Point mutations in a minibinder against a Methylobacterium glycosyltransferase

The starting design is a 75-residue minibinder whose two helices, joined by a loop, lie against a glycosyltransferase family 32 protein from Methylobacterium. All structures and binding effects described here come from computation rather than measurement.

Target sequence: MRKIFSLKNASTSNAIPRKIHQLWISPAHLKAIPDDVIPQTMAWTEFHPGFKHKIWTIEEAEASLPKARAKQMMEAVRLSRFEAMKADIVRLYLLSEFGGFWSDLKVKPRRRWLDDYLDKGLVLVEHFPFGGIPNPSGTLMNGFFGCAPNNTFVEACIDQIHKNIDMRLSTTIWEVTGPRVFMNVYSNWGGVSEKKLGGVVIPWSCAWNSFMEMGHGSYSSNHRHWSVREKEESIYLD

Starting design: MSEEEFLKKKKEFKKKLKKLHDEFDKKMEKLGKKAKKNGISKKQKKEFKEANKKFQKKNDELMDEKDEAREEYEK

A model of the two together, with the target as the first chain:
Amino acid sequence: MRKIFSLKNASTSNAIPRKIHQLWISPAHLKAIPDDVIPQTMAWTEFHPGFKHKIWTIEEAEASLPKARAKQMMEAVRLSRFEAMKADIVRLYLLSEFGGFWSDLKVKPRRRWLDDYLDKGLVLVEHFPFGGIPNPSGTLMNGFFGCAPNNTFVEACIDQIHKNIDMRLSTTIWEVTGPRVFMNVYSNWGGVSEKKLGGVVIPWSCAWNSFMEMGHGSYSSNHRHWSVREKEESIYLD
Amino acid sequence: MSEEEFLKKKKEFKKKLKKLHDEFDKKMEKLGKKAKKNGISKKQKKEFKEANKKFQKKNDELMDEKDEAREEYEK
């Protein structure tokens, strides 16, 4: 994995806008963002003055994207049974169109850190360790990332997701729209060289020990997490 | 402080953080290879947890210094 210092600053065409994007998809049993999630979302603007923070709905995303892009996005979203799968799709369209940083609602910052990455073009993050041990090198997560608008890695992820859904590639969200997509695109395209990628990968040790942490939310501990439900019913809505 | 002084401190922090992260990453790669061979043992989980805690403490100290310098520069 390459270090931040191995990349040259790009000119203004690779600038990451000072925007923080999150998404709320109401499950049937909830009407609003749970109270224990709100402090985690507020922390982003508290630590990062001058950043514009927005918690989207799918309807707002559809209305804000160019018509052809919104149609393409919604074709995949409508085939997705679970909120997590829908969120995996929508985040890519929002970031490709508007640029900035994506954060899952359950991720909260530990400190001010985004300013140091505004000139990187693309910011990817290694997944936090599973099961109490280090993951293999190059294990990415998609719950946080940043990019300039029209970033080619992000566009490749969009293309791969549509291909995966068209083929009904797998029974798991992780592989069809989730972190596997980032890892596959990274491995096959820009992952052999950060210079070719035009960005940086933040090591899990820095990301999850210094910059961010997984927050707690009662809705995520609500009965049937999507990783259980996907074993019981199809992730696709045919 | 002046912009020149801040840029020098920023360069120093990047160097210190890189060294700390490189050392930790090497240790984590060794632990990961051991776990891949036979799955996860209780001993390996304990070694990882202790190493990560020690790293986090050192990393937090450096990041706090970096944050303080930024605050001084920005008033």
């Amino acid at each position: 994995m390459r270090k931040i210092f191995s990349l040259k600053n790009a000119s203004t065409s690779n600038a990451i806008p000072r925007k923080i994007h999150q998404l709320w998809i109401s499950p049937a049993h909830l009407k609003a963002i749970p109270d224990d999630v709100i402090p985690q979302t507020m922390a982003w603007t508290e630590f990062h003055p001058g950043f514009k923070h927005k918690i989207w709905t799918i309807e707002e995303a559809e209305a804000s994207l160019p018509k052809a892009r919104a149609k393409q996005m919604m074709e995949a979203v409508r085939l997705s049974r679970f909120e997590a799968m829908k969120a995996d799709i929508v985040r890519l369209y929002l970031l490709s169109e508007f640029g900035g940083f994506w954060s899952d609602l359950k991720v909260k910052p530990r400190r001010r850190w985004l300013d140091d990455y505004l000139d990187k073009g693309l910011v990817l993050v290694e997944h936090f360790p599973f099961g109490g041990i280090p993951n293999p090198s190059g294990t990415l997560m998609n719950g946080f990332f940043g990019c300039a608008p029209n970033n080619t890695f992000v566009e490749a992820c969009i293309d791969q997701i549509h291909k995966n859904i068209d083929m009904r590639l797998s029974t798991t969200i992780w592989e069809v729209t989730g972190p596997r997509v980032f890892m596959n695109v990274y491995s096959n395209w820009g992952g052999v060289s950060e210079k070719k990628l035009g960005g940086v990968v933040i090591p899990w040790s820095c990301a999850w020990n210094s910059f961010m942490e997984m927050g707690h939310g009662s809705y995520s501990s609500n009965h049937r997490h999507w990783s259980v439900r996907e074993k019981e019913e199809s992730i696709y809505l045919d | 402080m002046s912009e020149e002084e801040f840029l020098k401190k920023k360069k120093e922090f990047k160097k210190k953080l890189k060294k700390l992260h490189d050392e930790f990453d090497k240790k984590m790669e060794k632990l990961g290879k051991k776990a891949k061979k036979n799955g996860i043992s209780k001993k390996q989980k304990k070694e990882f947890k202790e190493a990560n805690k020690k790293f986090q403490k050192k990393n937090d100290e450096l990041m706090d210094e970096k944050d303080e310098a930024r605050e001084e520069y920005e008033k």

Near the binder's loop, F24, M28, I40 and F48 cover a largely nonpolar patch around target I133, P134 and W204. In the middle, binder H21, N52, F55, Q56 and N59 meet the helical stretch from target W204 to S210. Further along helix 2, binder D60, M63, D64 and D67 gather around target R111, while K66, R70 and E74 pair with opposite charges on target D116 or R112. Binder K14 and K18 rest on the target's N-terminal segment. Each trial mutates the parent sequence, meaning the best design so far, and is judged against it.

1. D60E has a negative predicted binding outlook. In the parent sequence, D60 on helix 2 forms a salt bridge with target R111, whereas the variant cannot be placed reliably on the target. Glutamate keeps the charge but adds a methylene group, which suggests that reach matters here.

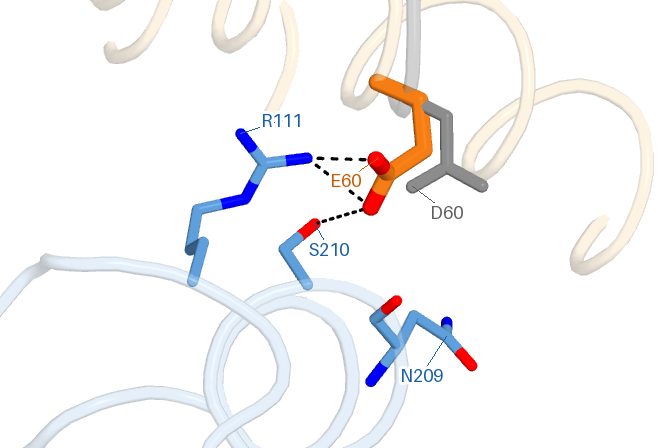
D60E beside target R111, N209 and S210, with the old side chain in gray, the new one in orange and target residues in blue. The close-ups each come from a single predicted structure, whose polar contacts are dashed; the text counts only contacts that most of the models share.

2. I40F is predicted to destabilize the complex. I40, in the binder's loop, lies against target I133, and with phenylalanine no dependable binding geometry emerges. A rigid aromatic ring may be too bulky for this contact between aliphatic side chains.

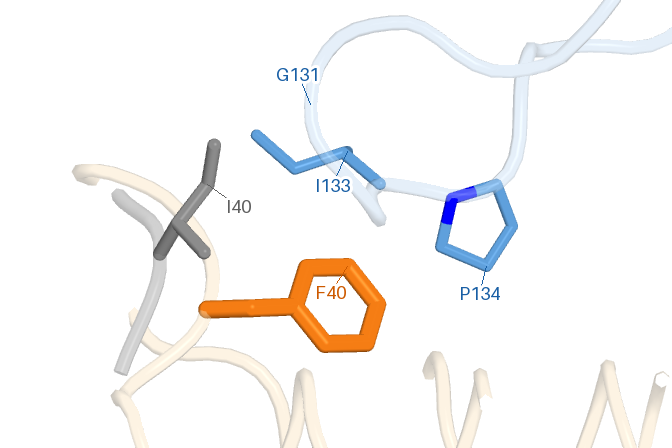
I40F with target G131, I133 and P134.

3. The binder with M28L is a weaker predicted hit than the parent sequence. M28 reaches from helix 1 to target P134 and W204, but the variant's placement is uncertain. Leucine is similarly nonpolar, so the loss may reflect a need for methionine's longer, unbranched chain.

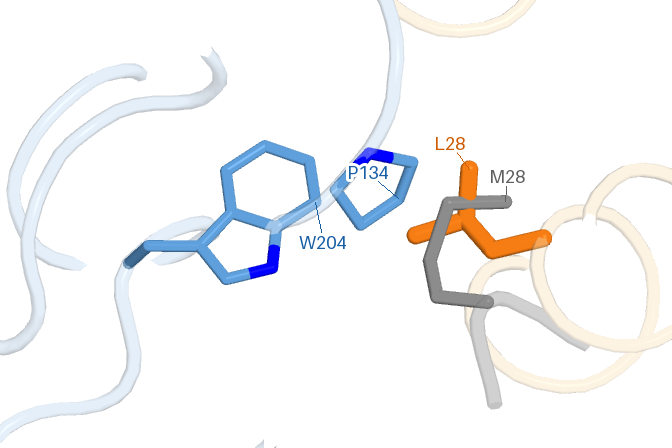
M28L with target P134 and W204.

4. By the model's reckoning, the F55L variant is a weaker binder than the parent sequence. F55 on helix 2 covers target S205 and N209. The smaller leucine plausibly covers less of this surface, although the variant gives no trustworthy complex in which to check.

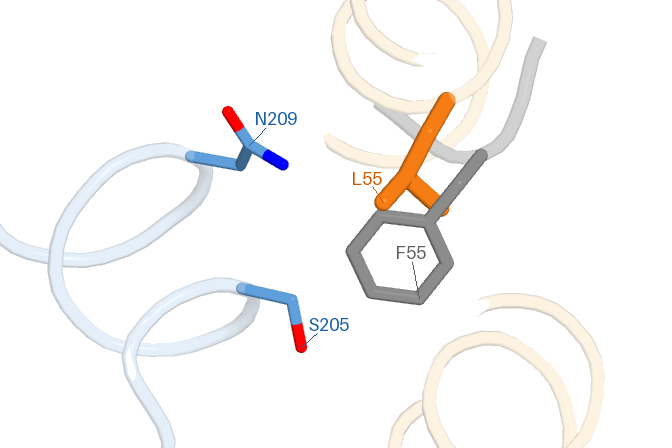
F55L with target S205 and N209.

5. The D67E variant looks like a worse binder in the prediction. D67 on helix 2 makes a salt bridge with target R111, and with glutamate the binding mode is unresolved. As at position 60, a longer acid may position its charge less well.

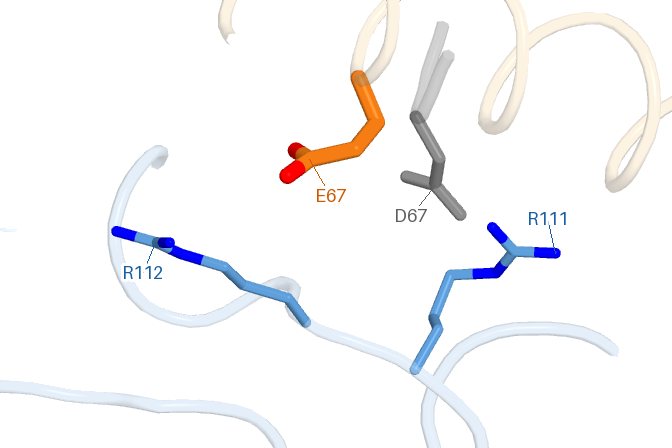
D67E with target R111 and R112.

6. For K15R, the computed binding outlook is neutral, and the mutation is not kept. Neither lysine nor arginine makes a lasting target contact from this helix 1 position, consistent with the lack of effect.

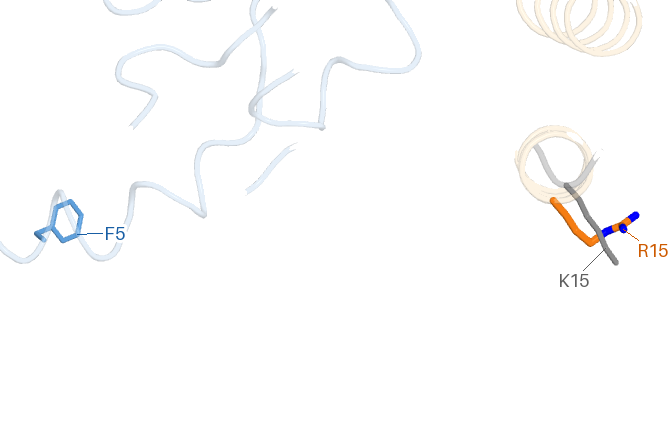
K15R with target F5.

7. The modelled outcome of M63Q is a less stable complex. M63 on helix 2 rests against target R111 and F211, while the variant finds no well-defined position. Glutamine is similar in size, but its polar amide probably suits the aromatic ring and arginine's hydrocarbon stem less well.

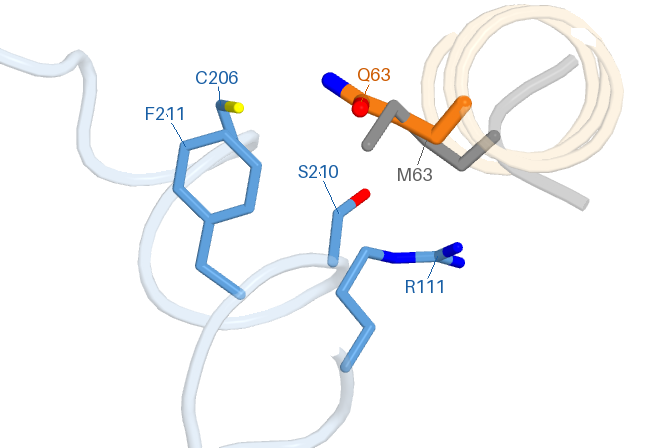
M63Q with target R111, C206, S210 and F211.

8. With D67N, the binder is expected to be a weaker hit than the parent sequence. Asparagine keeps aspartate's shape but lacks the charge that pairs with target R111, and no reliable complex results. Together with D67E, this suggests that both charge and length matter at position 67.

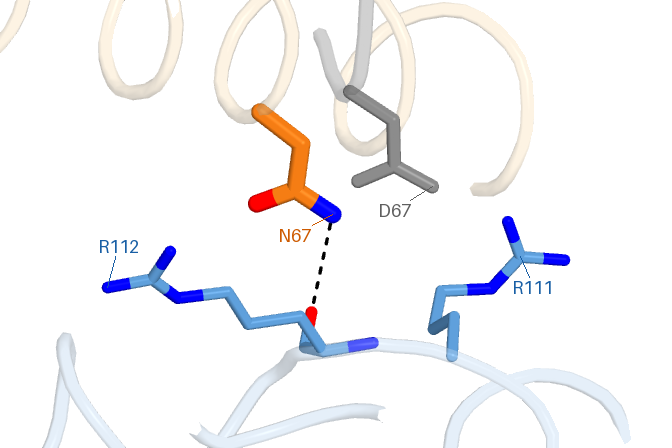
D67N with target R111 and R112.

9. By the model's reckoning, the M63L variant is a far stronger binder, and it becomes the parent sequence. Leucine retains methionine's packing against target R111 but loses that against F211, so the contacts alone do not explain the gain. One possibility is that leucine, still nonpolar but less flexible, gives up less freedom on binding.

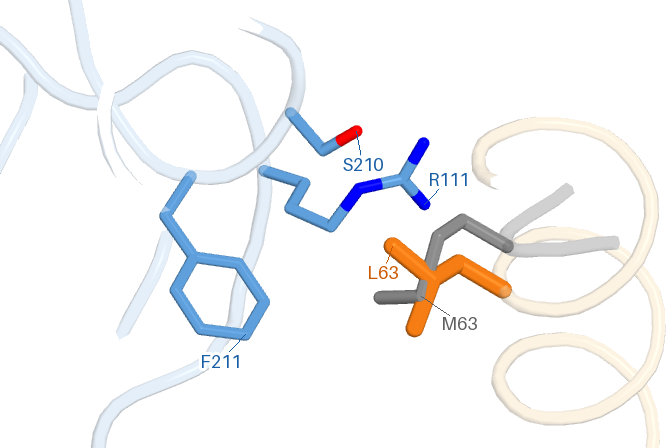
M63L with target R111, S210 and F211.

10. The H21L variant looks, in the model, like a worse binder than the parent sequence, which now carries L63. H21 on helix 1 lies against target C206, whereas leucine contacts P203 instead. The flat, polar ring may fit this site better than a branched hydrocarbon does.

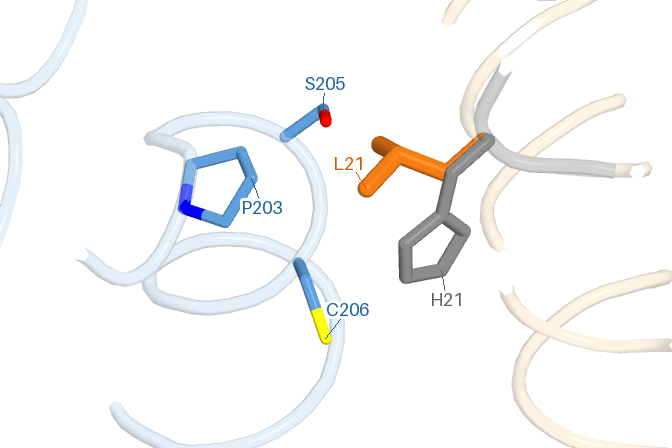
H21L with target P203, S205 and C206.

11. F55L, now tried alongside L63, has a strongly negative predicted binding outlook. F55 sits against target S205, which leucine only grazes. Binder H21 gains a hydrogen bond and packing with that serine, but these apparently cannot replace the phenyl ring.

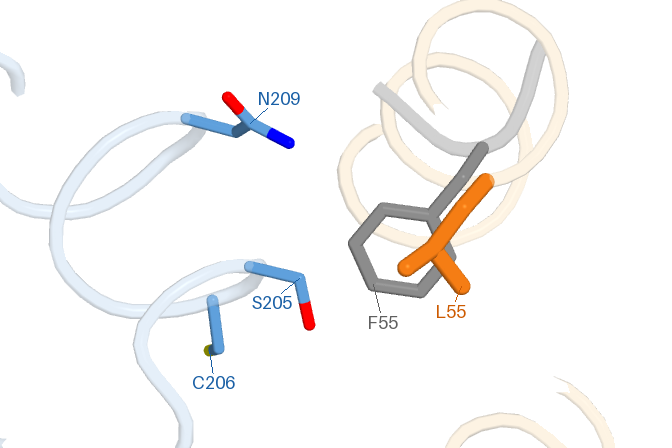
F55L with target S205, C206 and N209.

12. R70F is computed to destabilize the complex. R70, near the end of helix 2, lies along target R112 despite their shared positive charge. Phenylalanine makes no persistent target contact, and the salt bridge from binder E74 to R112 also disappears. Losing these interactions seems to outweigh any relief from repulsion.

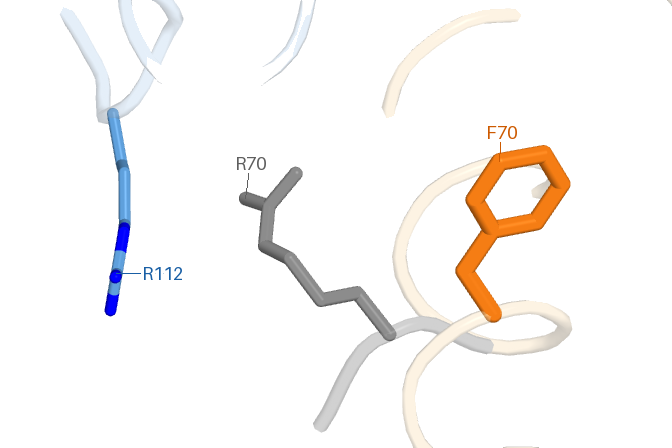
R70F with target R112.

13. The binder with L63T is a far weaker predicted hit than the parent sequence. L63 presses against target R111, while the threonine variant has no convincing bound arrangement. Threonine is shorter, more polar and less favorable in a helix, and any of these properties could contribute.

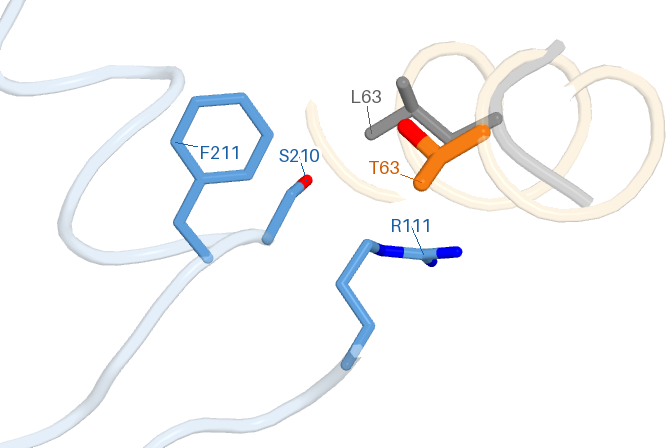
L63T, overlaid on the parent sequence's pose, with target R111, S210 and F211.

14. The model rates the Q56K variant a stronger binder, and it becomes the parent sequence. Like glutamine, lysine at this helix 2 position lies against target N209 and hydrogen bonds to its backbone. It also brings a positive charge near target R110, which would ordinarily be unfavorable, so the contacts leave the improvement unexplained.

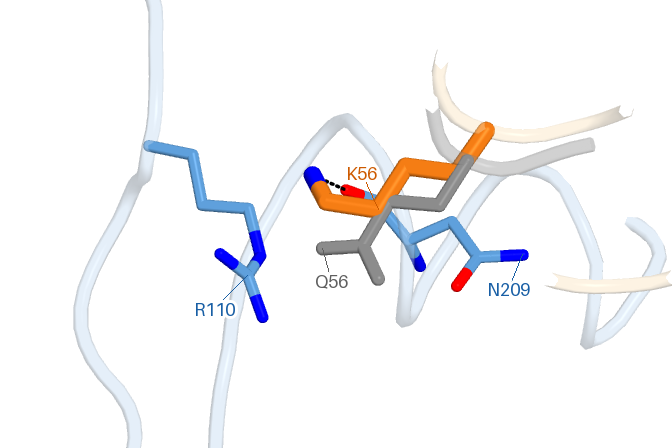
Q56K with target R110 and N209.

15. As modelled, the E3Q variant looks like neither a better nor a worse binder than the parent sequence, now carrying K56 and L63. Neither residue engages the target steadily from the start of helix 1, so the charge appears dispensable. E3 is retained.

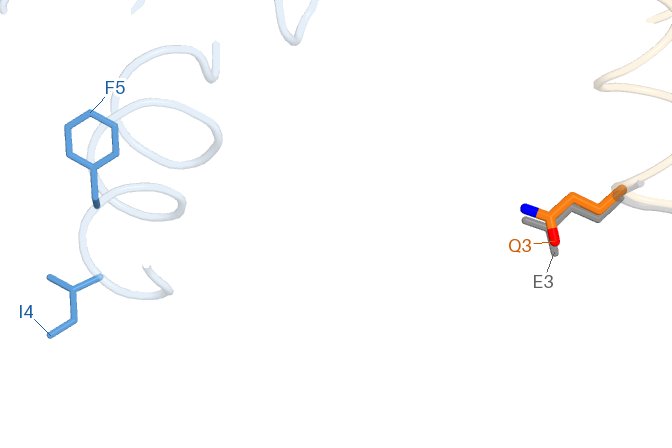
E3Q with target I4 and F5.

16. The predicted binding outlook for K54D is neutral, and K54 stays. This helix 2 position has no sustained target contact before or after the mutation, which probably explains why even a charge reversal next to binder F55 is tolerated.

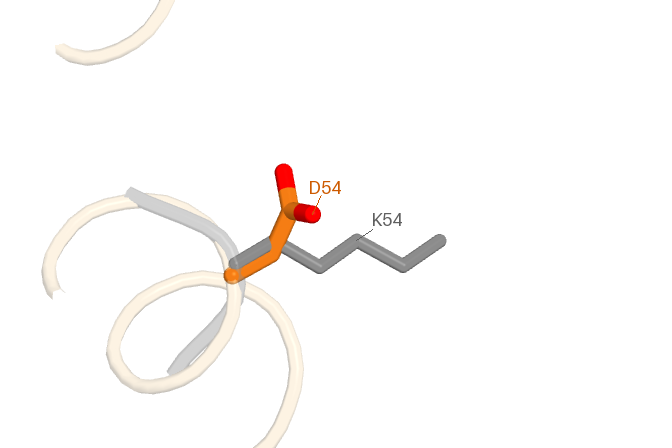
K54D, with no target residue near enough to draw.

17. K26R is predicted to leave the stability of the complex about the same, and it is not carried forward. The exchange preserves a positive charge on helix 1, where neither side chain stays in touch with the target.

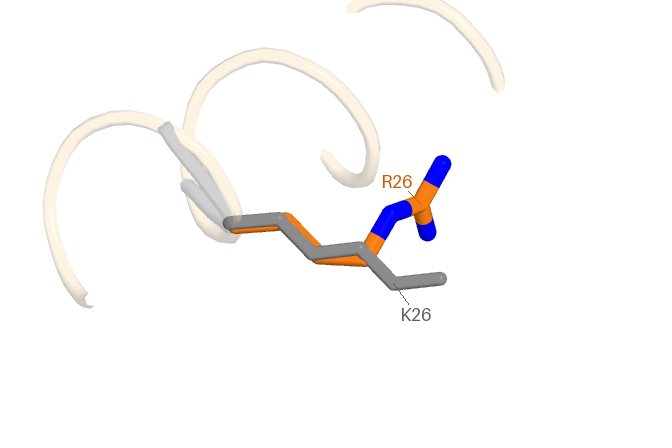
K26R, with no target residue within drawing range.

The best design overall is Q56K+M63L. It is predicted to bind far better than the starting design, and its interface is modelled with confidence.

Final design: MSEEEFLKKKKEFKKKLKKLHDEFDKKMEKLGKKAKKNGISKKQKKEFKEANKKFKKKNDELLDEKDEAREEYEK

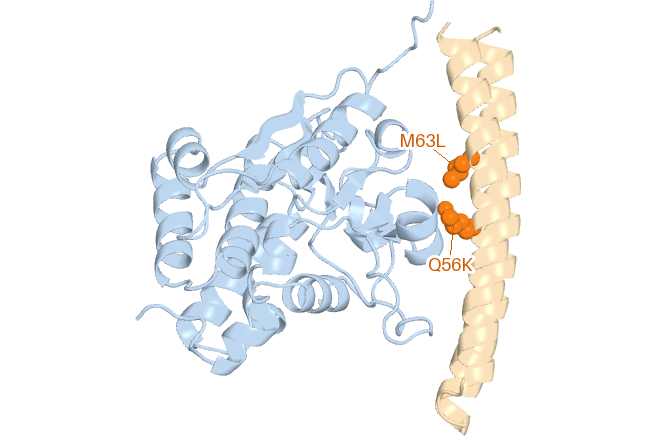
The whole final complex, with the target in pale blue, the binder in pale orange and the Q56K+M63L side chains as orange spheres.

Against this target, the predictions favor a binder that combines nonpolar packing with acidic partners for arginine. Binder F24, M28, I40 and F48 cover the patch around target I133, P134 and W204, where shape appears to matter: methionine is preferred to leucine at 28, and isoleucine to phenylalanine at 40. In the middle, the rings of binder H21 and F55 suit target C206 and S205 better than leucine does. Binder N52, K56 and N59 supply hydrogen bonds to target N209 or S210, with lysine preferred to glutamine at 56.

Around target R111, the predictions favor leucine at binder position 63, flanked by the short acids D60, D64 and D67. Nearby, binder K66 pairs with target D116, and binder R70 and E74 engage target R112. The roles of F24, F48, N52, N59, D64, K66 and E74 rest on modelled contacts alone, since none is mutated.

The changes to avoid, by these predictions, are lengthening D60 or D67, neutralizing D67, placing a polar side chain at 63, shrinking F55 and replacing R70 with phenylalanine. The mutations tried at positions 3, 15, 26 and 54, which lack lasting target contacts, make little predicted difference.